Client: The target is a cupin domain-containing protein from Pseudomonadota, and the site is a patch of strands and loops that includes its C-terminal stretch.

Target sequence: MVYQILDKSWRDRNLQWEPYSCDGRKQVEIFWLYDDRANGVGPCAALLRYTPGAFVPTHLHVGTELILVLEGELTNDSGCHSAGTLEICPAGSAHSLSSTQGCVFLVIWEQPVQLLSEPI

Starting nanobody, numbered sequentially along the chain: QVQLQESGGGLVQAGGSLRLSCAASGTSEILLYMGWYRQAPGKERELVAGITSEGTTLYADSVKSRFTISRDNAKNTVYLQMNSLKPEDTAVYYCAAILRGGAAKFYWGQGTQVTVSS

Co-folded model of the target and the binder:
Amino acid sequence: MVYQILDKSWRDRNLQWEPYSCDGRKQVEIFWLYDDRANGVGPCAALLRYTPGAFVPTHLHVGTELILVLEGELTNDSGCHSAGTLEICPAGSAHSLSSTQGCVFLVIWEQPVQLLSEPI
Amino acid sequence: QVQLQESGGGLVQAGGSLRLSCAASGTSEILLYMGWYRQAPGKERELVAGITSEGTTLYADSVKSRFTISRDNAKNTVYLQMNSLKPEDTAVYYCAAILRGGAAKFYWGQGTQVTVSS
């Protein structure tokens, strides 16, 4: 599968967004790129769309998470980051994310994240 | 299989202090997260404080500034210093951990009772 993810017109023509509220997310939509998880373990990747005011609460990275901002601005604990910003979140790190104006980013998860305020 | 052992609970007067410890054993895996959760009778288990292997700390609003979490990675041990205790802090305190190894799963200790008398 070949994706022209840096091309906004391509994204607008080819992506079908669906709601994504897992792990306490609010105002977040997803387009799955791949999902190789088995029994809740393993890697997956997606494009995420944060609509204005979107938020995910603090969560633990069980594996490395890679984030590349494609459009708009994404806020993490170190500030506000625009398109072209790459964040690497190693296993054992935690953060929350938000976007006041909205954004689109690529996410790659080596493992699912874990919400710490609501243990299972 | 990892085992978590809490200690340091007990009975204390309001305004007093206690220090909880939780030691992890039975694994060679990295402990990505260790934390303290509490459950009072008839209530849900709730986060008190947590600390990640990268050093990020989390606190419930109700304990912020009164409780301090710390971690000794060499001993795989987490500590909770509880100061200015209130009767509302009375609960069973559980140690929890998340391991590196692919499963996003909480492992739990047996719990230790903390009772704060007025």
């Amino acid at each position: 599968m070949v994706y022209q993810i840096l091309d906004k017109s391509w994204r607008d023509r080819n992506l079908q967004w669906e709601p994504y509220s897992c792990d306490g997310r609010k105002q977040v939509e997803i387009f799955w790129l791949y999902d190789d998880r088995a029994n809740g373990v393993g890697p997956c990747a997606a494009l995420l769309r944060y609509t204005p005011g979107a938020f995910v609460p603090t969560h633990l990275h069980v594996g490395t998470e890679l984030i590349l901002v494609l459009e708009g601005e994404l806020t993490n604990d170190s500030g506000c980051h625009s398109a072209g910003t790459l964040e690497i979140c190693p296993a054992g790190s935690a953060h929350s994310l938000s976007s006041t104006q909205g954004c689109v980013f690529l996410v790659i998860w080596e493992q699912p994240v874990q919400l710490l305020s609501e243990p299972i | 299989q990892v085992q978590l052992q809490e200690s340091g609970g007990g009975l204390v007067q309001a305004g007093g202090s206690l220090r909880l410890s939780c030691a992890a054993s039975g694994t060679s895996e990295i402990l990505l997260y260790m934390g303290w959760y509490r459950q009072a009778p008839g209530k849900e288990r709730e986060l008190v404080a947590g600390i990640t292997s990268e050093g990020t700390t989390l606190y419930a609003d109700s304990v912020k500034s009164r409780f301090t979490i710390s971690r000794d990675n060499a001993k795989n041990t987490v500590y909770l210093q509880m100061n200015s205790l209130k009767p509302e802090d009375t609960a069973v305190y559980y140690c929890a951990a998340i391991l590196r190894g692919g499963a996003a799963k909480f492992y739990w200790g047996q719990g230790t009772q903390v009772t704060v008398s007025s």

Consultant: All structures and outcomes here are computed predictions, not measurements. The binder's CDR1 and CDR2 meet the target around Leu60 and Gly92, while CDR3 and the framework meet Gln114, Leu116 and Pro119. Every change is to the binder, and each design is compared with the parent, the best so far.

Client: What about p.Tyr33Ile, p.Glu54Met and p.Gly102Tyr?

Consultant: Tyr33 in CDR1 rests on target Leu60 and Leu116, Glu54 in CDR2 meets target Gly92 and Ser93, and Gly102 in CDR3 grazes target Val41 and Gln111. The design ranks lower. A backbone hydrogen bond from position 54 to Gly92 disappears, which may contribute.

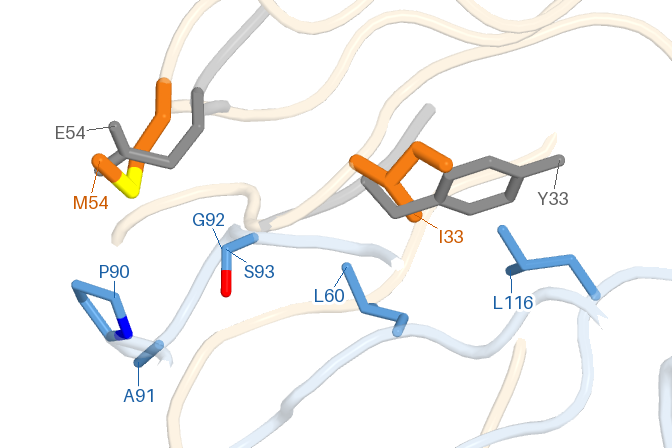
Changes p.Glu54Met and p.Tyr33Ile (old side chains gray, new orange) near target Leu60, Gly92 and Leu116 (blue). Each close-up shows one of several predicted models, with close polar atoms joined by dashes; the text goes by what most predictions agree on, which may be fewer bonds.

Client: And p.Gly102Ala alone?

Consultant: That glycine only skims the target, and the ranking is about the same. Alanine finds no lasting contact, suggesting a peripheral position. The parent stays.

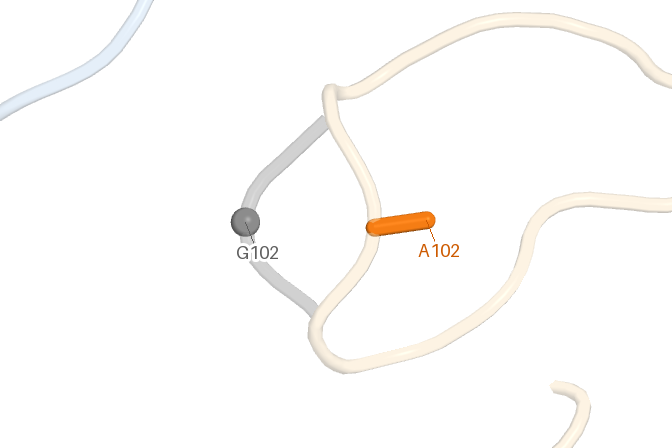
Change p.Gly102Ala, with the parent laid onto the new pose.

Client: How do p.Leu32Asn, p.Tyr33Val and p.Ala104Leu fare?

Consultant: Leu32, next to Tyr33, lies against target Val62, Ala91 and Gly92; Ala104 in CDR3 brushes Val62 and Gln114. This ranks far lower, with no reliable placement on the target. Losing nonpolar surface in CDR1 is one possible cause.

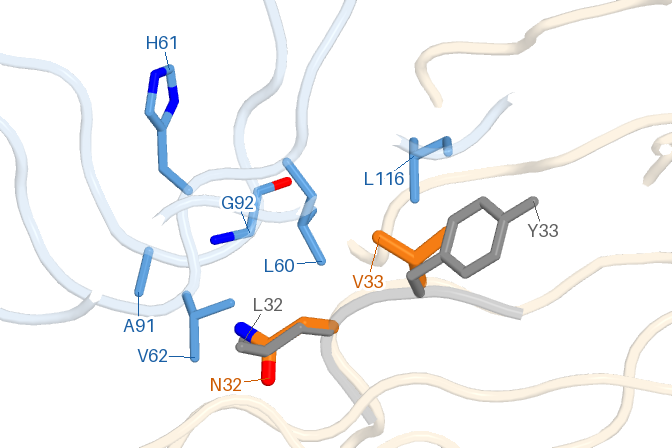
Changes p.Leu32Asn and p.Tyr33Val on the parent's pose, near target Leu60, Val62 and Leu116.

Client: What of p.Ser53Ala with p.Ile98Gln?

Consultant: Ser53 in CDR2 grazes target Ala91 and Gly92, and Ile98 in CDR3 sits against target Leu60 and Gln114. The pair ranks far lower, and its pose is uncertain. A polar amide may suit Leu60 poorly, though neither change is isolated.

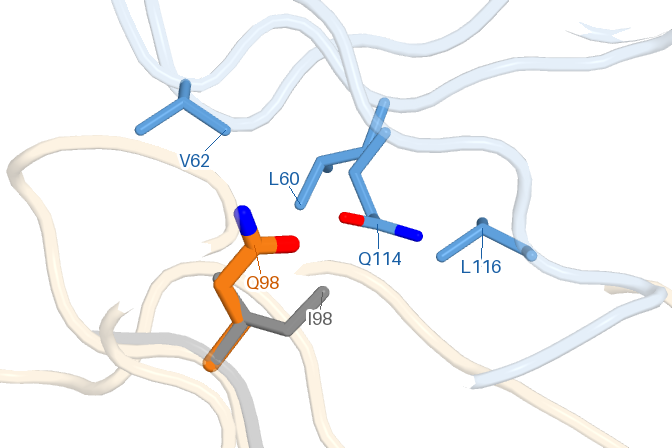
Change p.Ile98Gln on the parent's pose, near target Leu60 and Gln114.

Client: And p.Thr56Tyr?

Consultant: Thr56 in CDR2 touches target Ala94. The design ranks about level with the parent, which stays. Tyrosine also reaches target Thr58, apparently to little benefit.

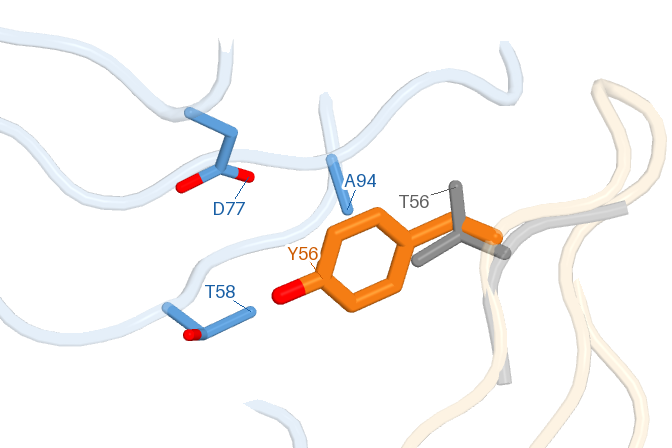
Change p.Thr56Tyr beside target Thr58, Asp77 and Ala94.

Client: What happens with p.Ser53Pro, p.Leu58Ala and p.Phe106Val?

Consultant: Ser53 makes only light contact, but Leu58 in CDR2 meets target Thr58 and Leu116, and Phe106 in CDR3 meets target Gln114 and Pro119. The result ranks far lower, without a dependable pose. Smaller side chains may leave gaps, or proline may distort CDR2.

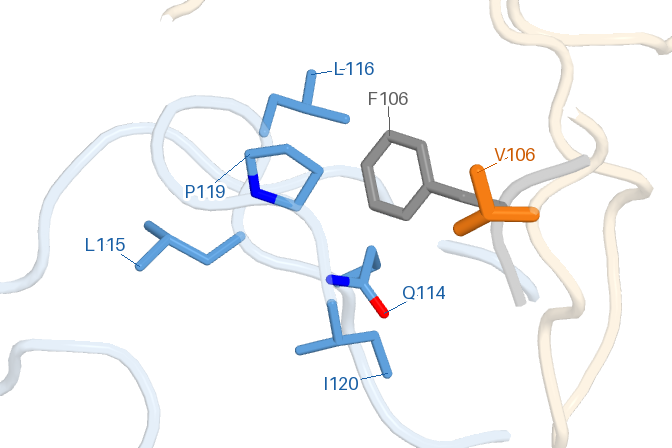
Change p.Phe106Val on the parent's pose, near target Gln114 and Pro119.

Client: How about p.Leu32Ile, p.Ile98Val and p.Phe106Leu?

Consultant: The original residues cover target Val62, Leu60 and Pro119, respectively. This design ranks far lower. Ile32 shifts from target Ala91 and Gly92 toward Leu60, Val98 loses Gln114, and Leu106 hardly reaches the target. All remain nonpolar, so shape and reach probably matter.

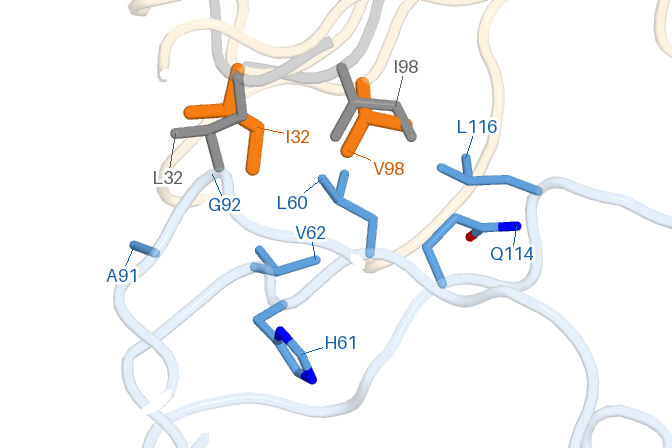
Changes p.Leu32Ile and p.Ile98Val near target Leu60, Val62 and Gln114.

Client: And p.Ser53Ile with p.Glu54Leu?

Consultant: Both old residues sit by target Gly92, where Glu54 makes its backbone hydrogen bond. The design ranks higher and becomes the parent. Leu54 lies against Gly92 and Ser93 without that bond, Ile53 only brushes Gly92, and binder Ala104 settles on target Val62. This patch may prefer nonpolar partners, though either change could be responsible.

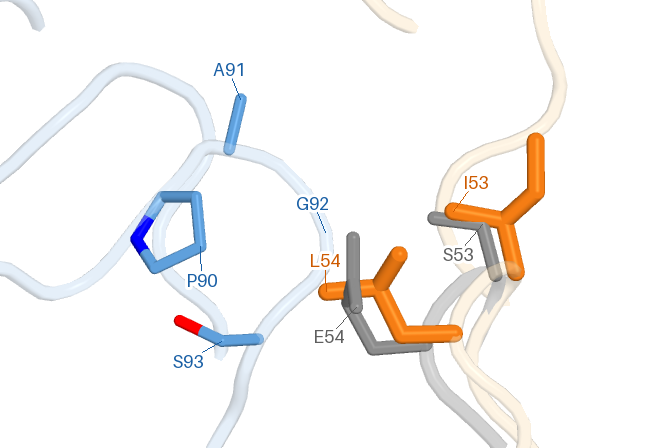
Changes p.Glu54Leu and p.Ser53Ile beside target Pro90 through Ser93.

Client: What do p.Ile30Ser, p.Gly101Asp and p.Phe106Trp do?

Consultant: Ile30 in CDR1 and Gly101 in CDR3 have no stable contacts, while Phe106 now touches target Gln114, Leu116 and Pro119. This ranks higher, and all three carry forward. Trp106 hydrogen-bonds to Gln114 and covers Leu116, Pro119 and Ile120. Its larger ring, with an NH donor, is a plausible explanation, but it is not tested alone.

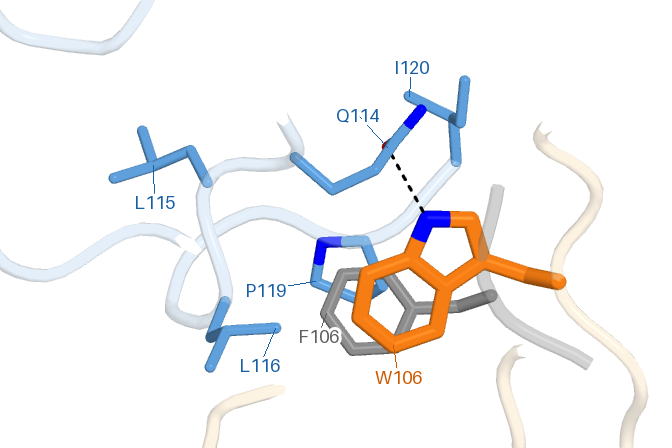
Change p.Phe106Trp among target Gln114, Leu116, Pro119 and Ile120.

Client: What about p.Leu32Ser and p.Leu54His?

Consultant: Leu32 contacts target Val62, Ala91 and Gly92, and Leu54 contacts Gly92 and Ser93. Together the changes rank far lower. His54 gains a hydrogen bond to the Ala91 backbone, but Ser32 scarcely touches the target and binder Thr52 loses its contacts. The new bond probably cannot repay the lost packing.

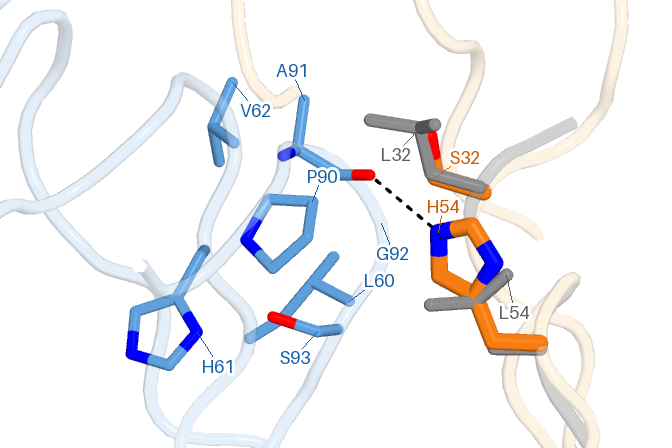
Changes p.Leu54His and p.Leu32Ser near target Val62, Ala91 and Gly92.

Client: And p.Leu32His, p.Arg100Val and p.Trp106Leu?

Consultant: Leu32 and Trp106 hold the contacts just described, and Arg100 in CDR3 grazes target Ala91. The design ranks lower. The binder sits differently, with His32 and Val100 making no steady contact and Leu106 on target Leu60, Val62 and Gln114. Altering both patches may remove support for the parent's orientation.

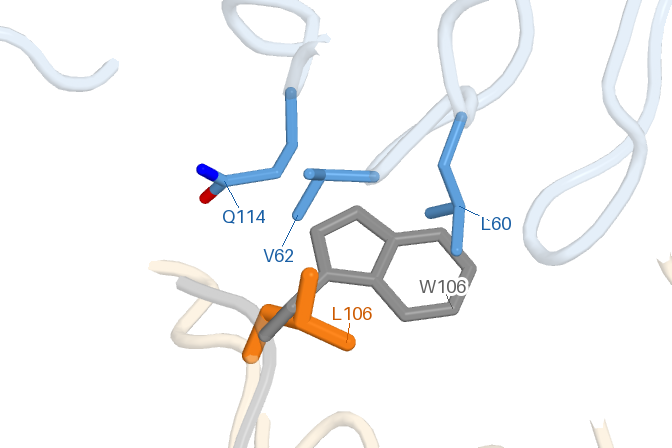
Change p.Trp106Leu near target Leu60, Val62 and Gln114, with the parent laid onto the new pose.

Client: How does p.Thr52Ala fare?

Consultant: Thr52 in CDR2 touches target Leu60 and hydrogen-bonds to the Gly92 backbone. Alanine ranks higher and joins the parent. It makes little contact itself, but binder Leu54 gains target Pro90 and the backbone bond to Gly92, while binder Thr56 bonds to the backbone of target Ala94. A smaller residue seemingly lets the loop settle closer.

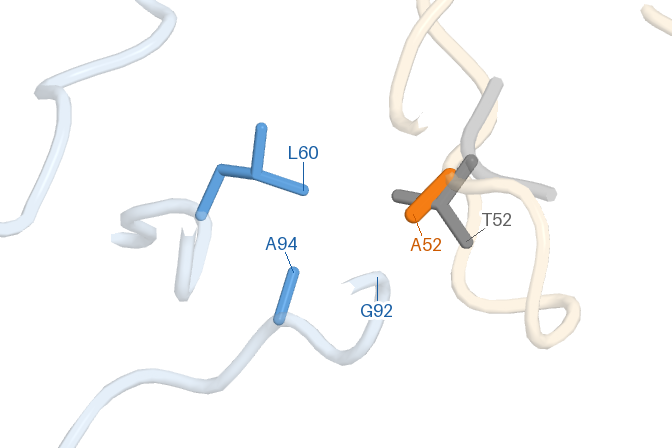
Change p.Thr52Ala near target Leu60, Gly92 and Ala94.

Client: And p.Tyr33Lys?

Consultant: Tyr33 still rests on target Leu60 and Leu116. With lysine, the design ranks far lower. Lys33 adds hydrogen bonds to target Gln114 and the backbones of Leu115 and Glu118, yet binder Tyr37 trades its backbone partner Leu116 for Ser117. Burying a charge beside leucines may cost more than those bonds return.

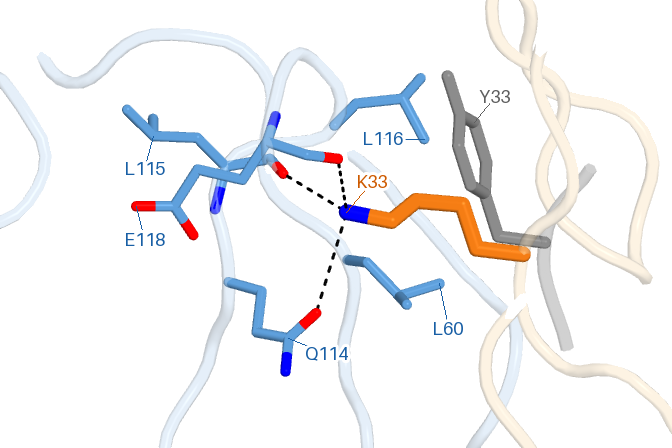
Change p.Tyr33Lys among target Leu60, Gln114, Leu116 and Glu118.

Client: What of p.Tyr33Phe with p.Leu54Ile?

Consultant: Tyr33 meets those same leucines, and Leu54 meets target Pro90, Gly92 and Ser93. The pair ranks lower. Both replacements keep their contacts, so the cause is unclear, although binder Leu47 loses target Ser117 and binder Thr56 loses its bond to Ala94.

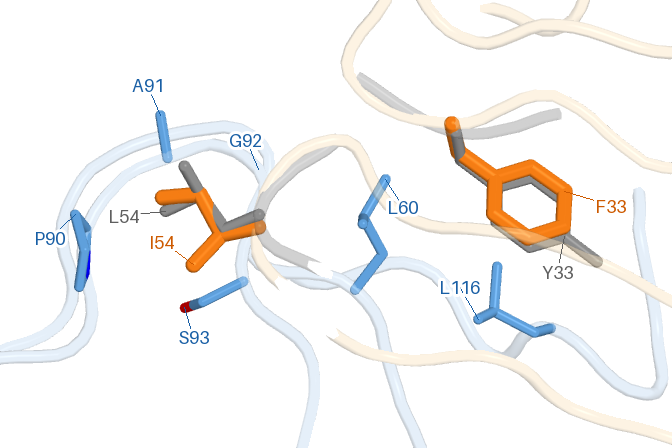
Changes p.Leu54Ile and p.Tyr33Phe near target Leu60, Pro90, Gly92 and Leu116.

Client: And p.Leu58Phe?

Consultant: Binder Leu58 lies against target Thr58 and Leu116. Phenylalanine ranks lower. It also reaches target Ala94, but Thr56's hydrogen bond there disappears, suggesting that the ring crowds its neighbor.

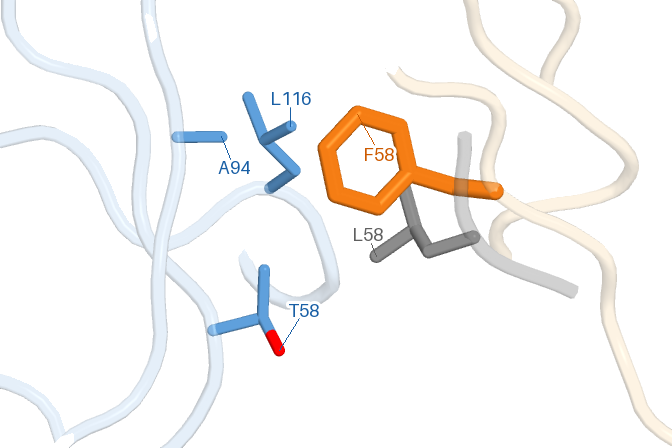
Change p.Leu58Phe beside target Thr58, Ala94 and Leu116.

Client: What does p.Tyr33Gly do?

Consultant: It removes the ring from target Leu60 and Leu116. The ranking hardly moves, and the parent stays. Binder Leu32 picks up Leu60, while binder Ile53 and Arg100 bond to the backbones of target Gly92 and Val62, which may compensate.

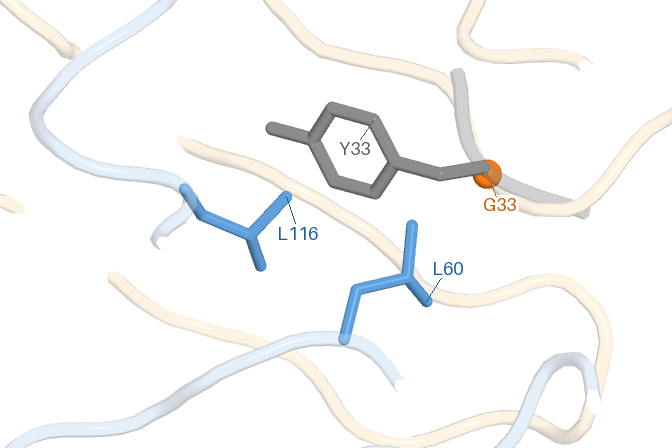
Change p.Tyr33Gly beside target Leu60 and Leu116.

Client: How about p.Thr56Ile with p.Trp106Asp?

Consultant: Thr56 bonds to target Ala94, and Trp106 spans target Gln114, Leu116, Pro119 and Ile120. This ranks far lower. Ile56 touches Ala94 but lacks a hydroxyl for the bond, and Asp106 keeps only Ile120, adding a bond to its backbone. Both losses plausibly contribute.

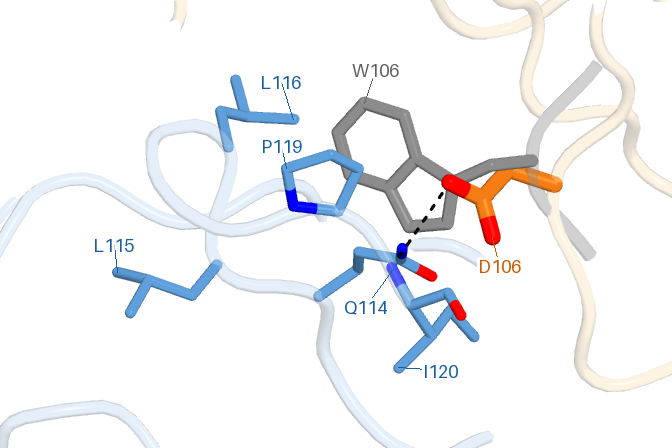
Change p.Trp106Asp near target Gln114, Leu116, Pro119 and Ile120.

Client: Which design is best overall?

Consultant: The one carrying p.Ile30Ser, p.Thr52Ala, p.Ser53Ile, p.Glu54Leu, p.Gly101Asp and p.Phe106Trp. It ranks far higher than the start, and its interface is predicted with confidence.

Its sequence: QVQLQESGGGLVQAGGSLRLSCAASGTSESLLYMGWYRQAPGKERELVAGIAILGTTLYADSVKSRFTISRDNAKNTVYLQMNSLKPEDTAVYYCAAILRDGAAKWYWGQGTQVTVSS

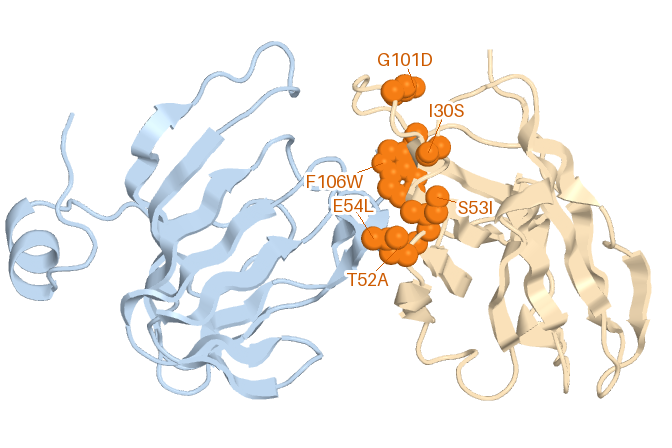
The final complex, with the target pale blue, the binder pale orange and changed side chains as orange spheres.

Client: So what does this target want from a binder?

Consultant: The predictions favor well-fitted nonpolar side chains: binder Leu32 on target Val62, Ile98 on Leu60, Leu58 on Thr58 and Leu116, and Trp106 across Leu116, Pro119 and Ile120, with a hydrogen bond to Gln114. Much of that evidence comes from combined changes. Framework Tyr37, Leu47 and Trp108 also hold the target's C-terminal stretch, but are never varied.

In CDR2, they favor a small residue at 52, nonpolar Ile53 and Leu54 by target Gly92, and a hydroxyl at 56 that can reach the Ala94 backbone. Position 33 can do without its ring, but lysine there is disfavored. The predictions also argue against phenylalanine at 58 and against combinations that put smaller or polar residues at 32, 98 or 106, even when new hydrogen bonds appear.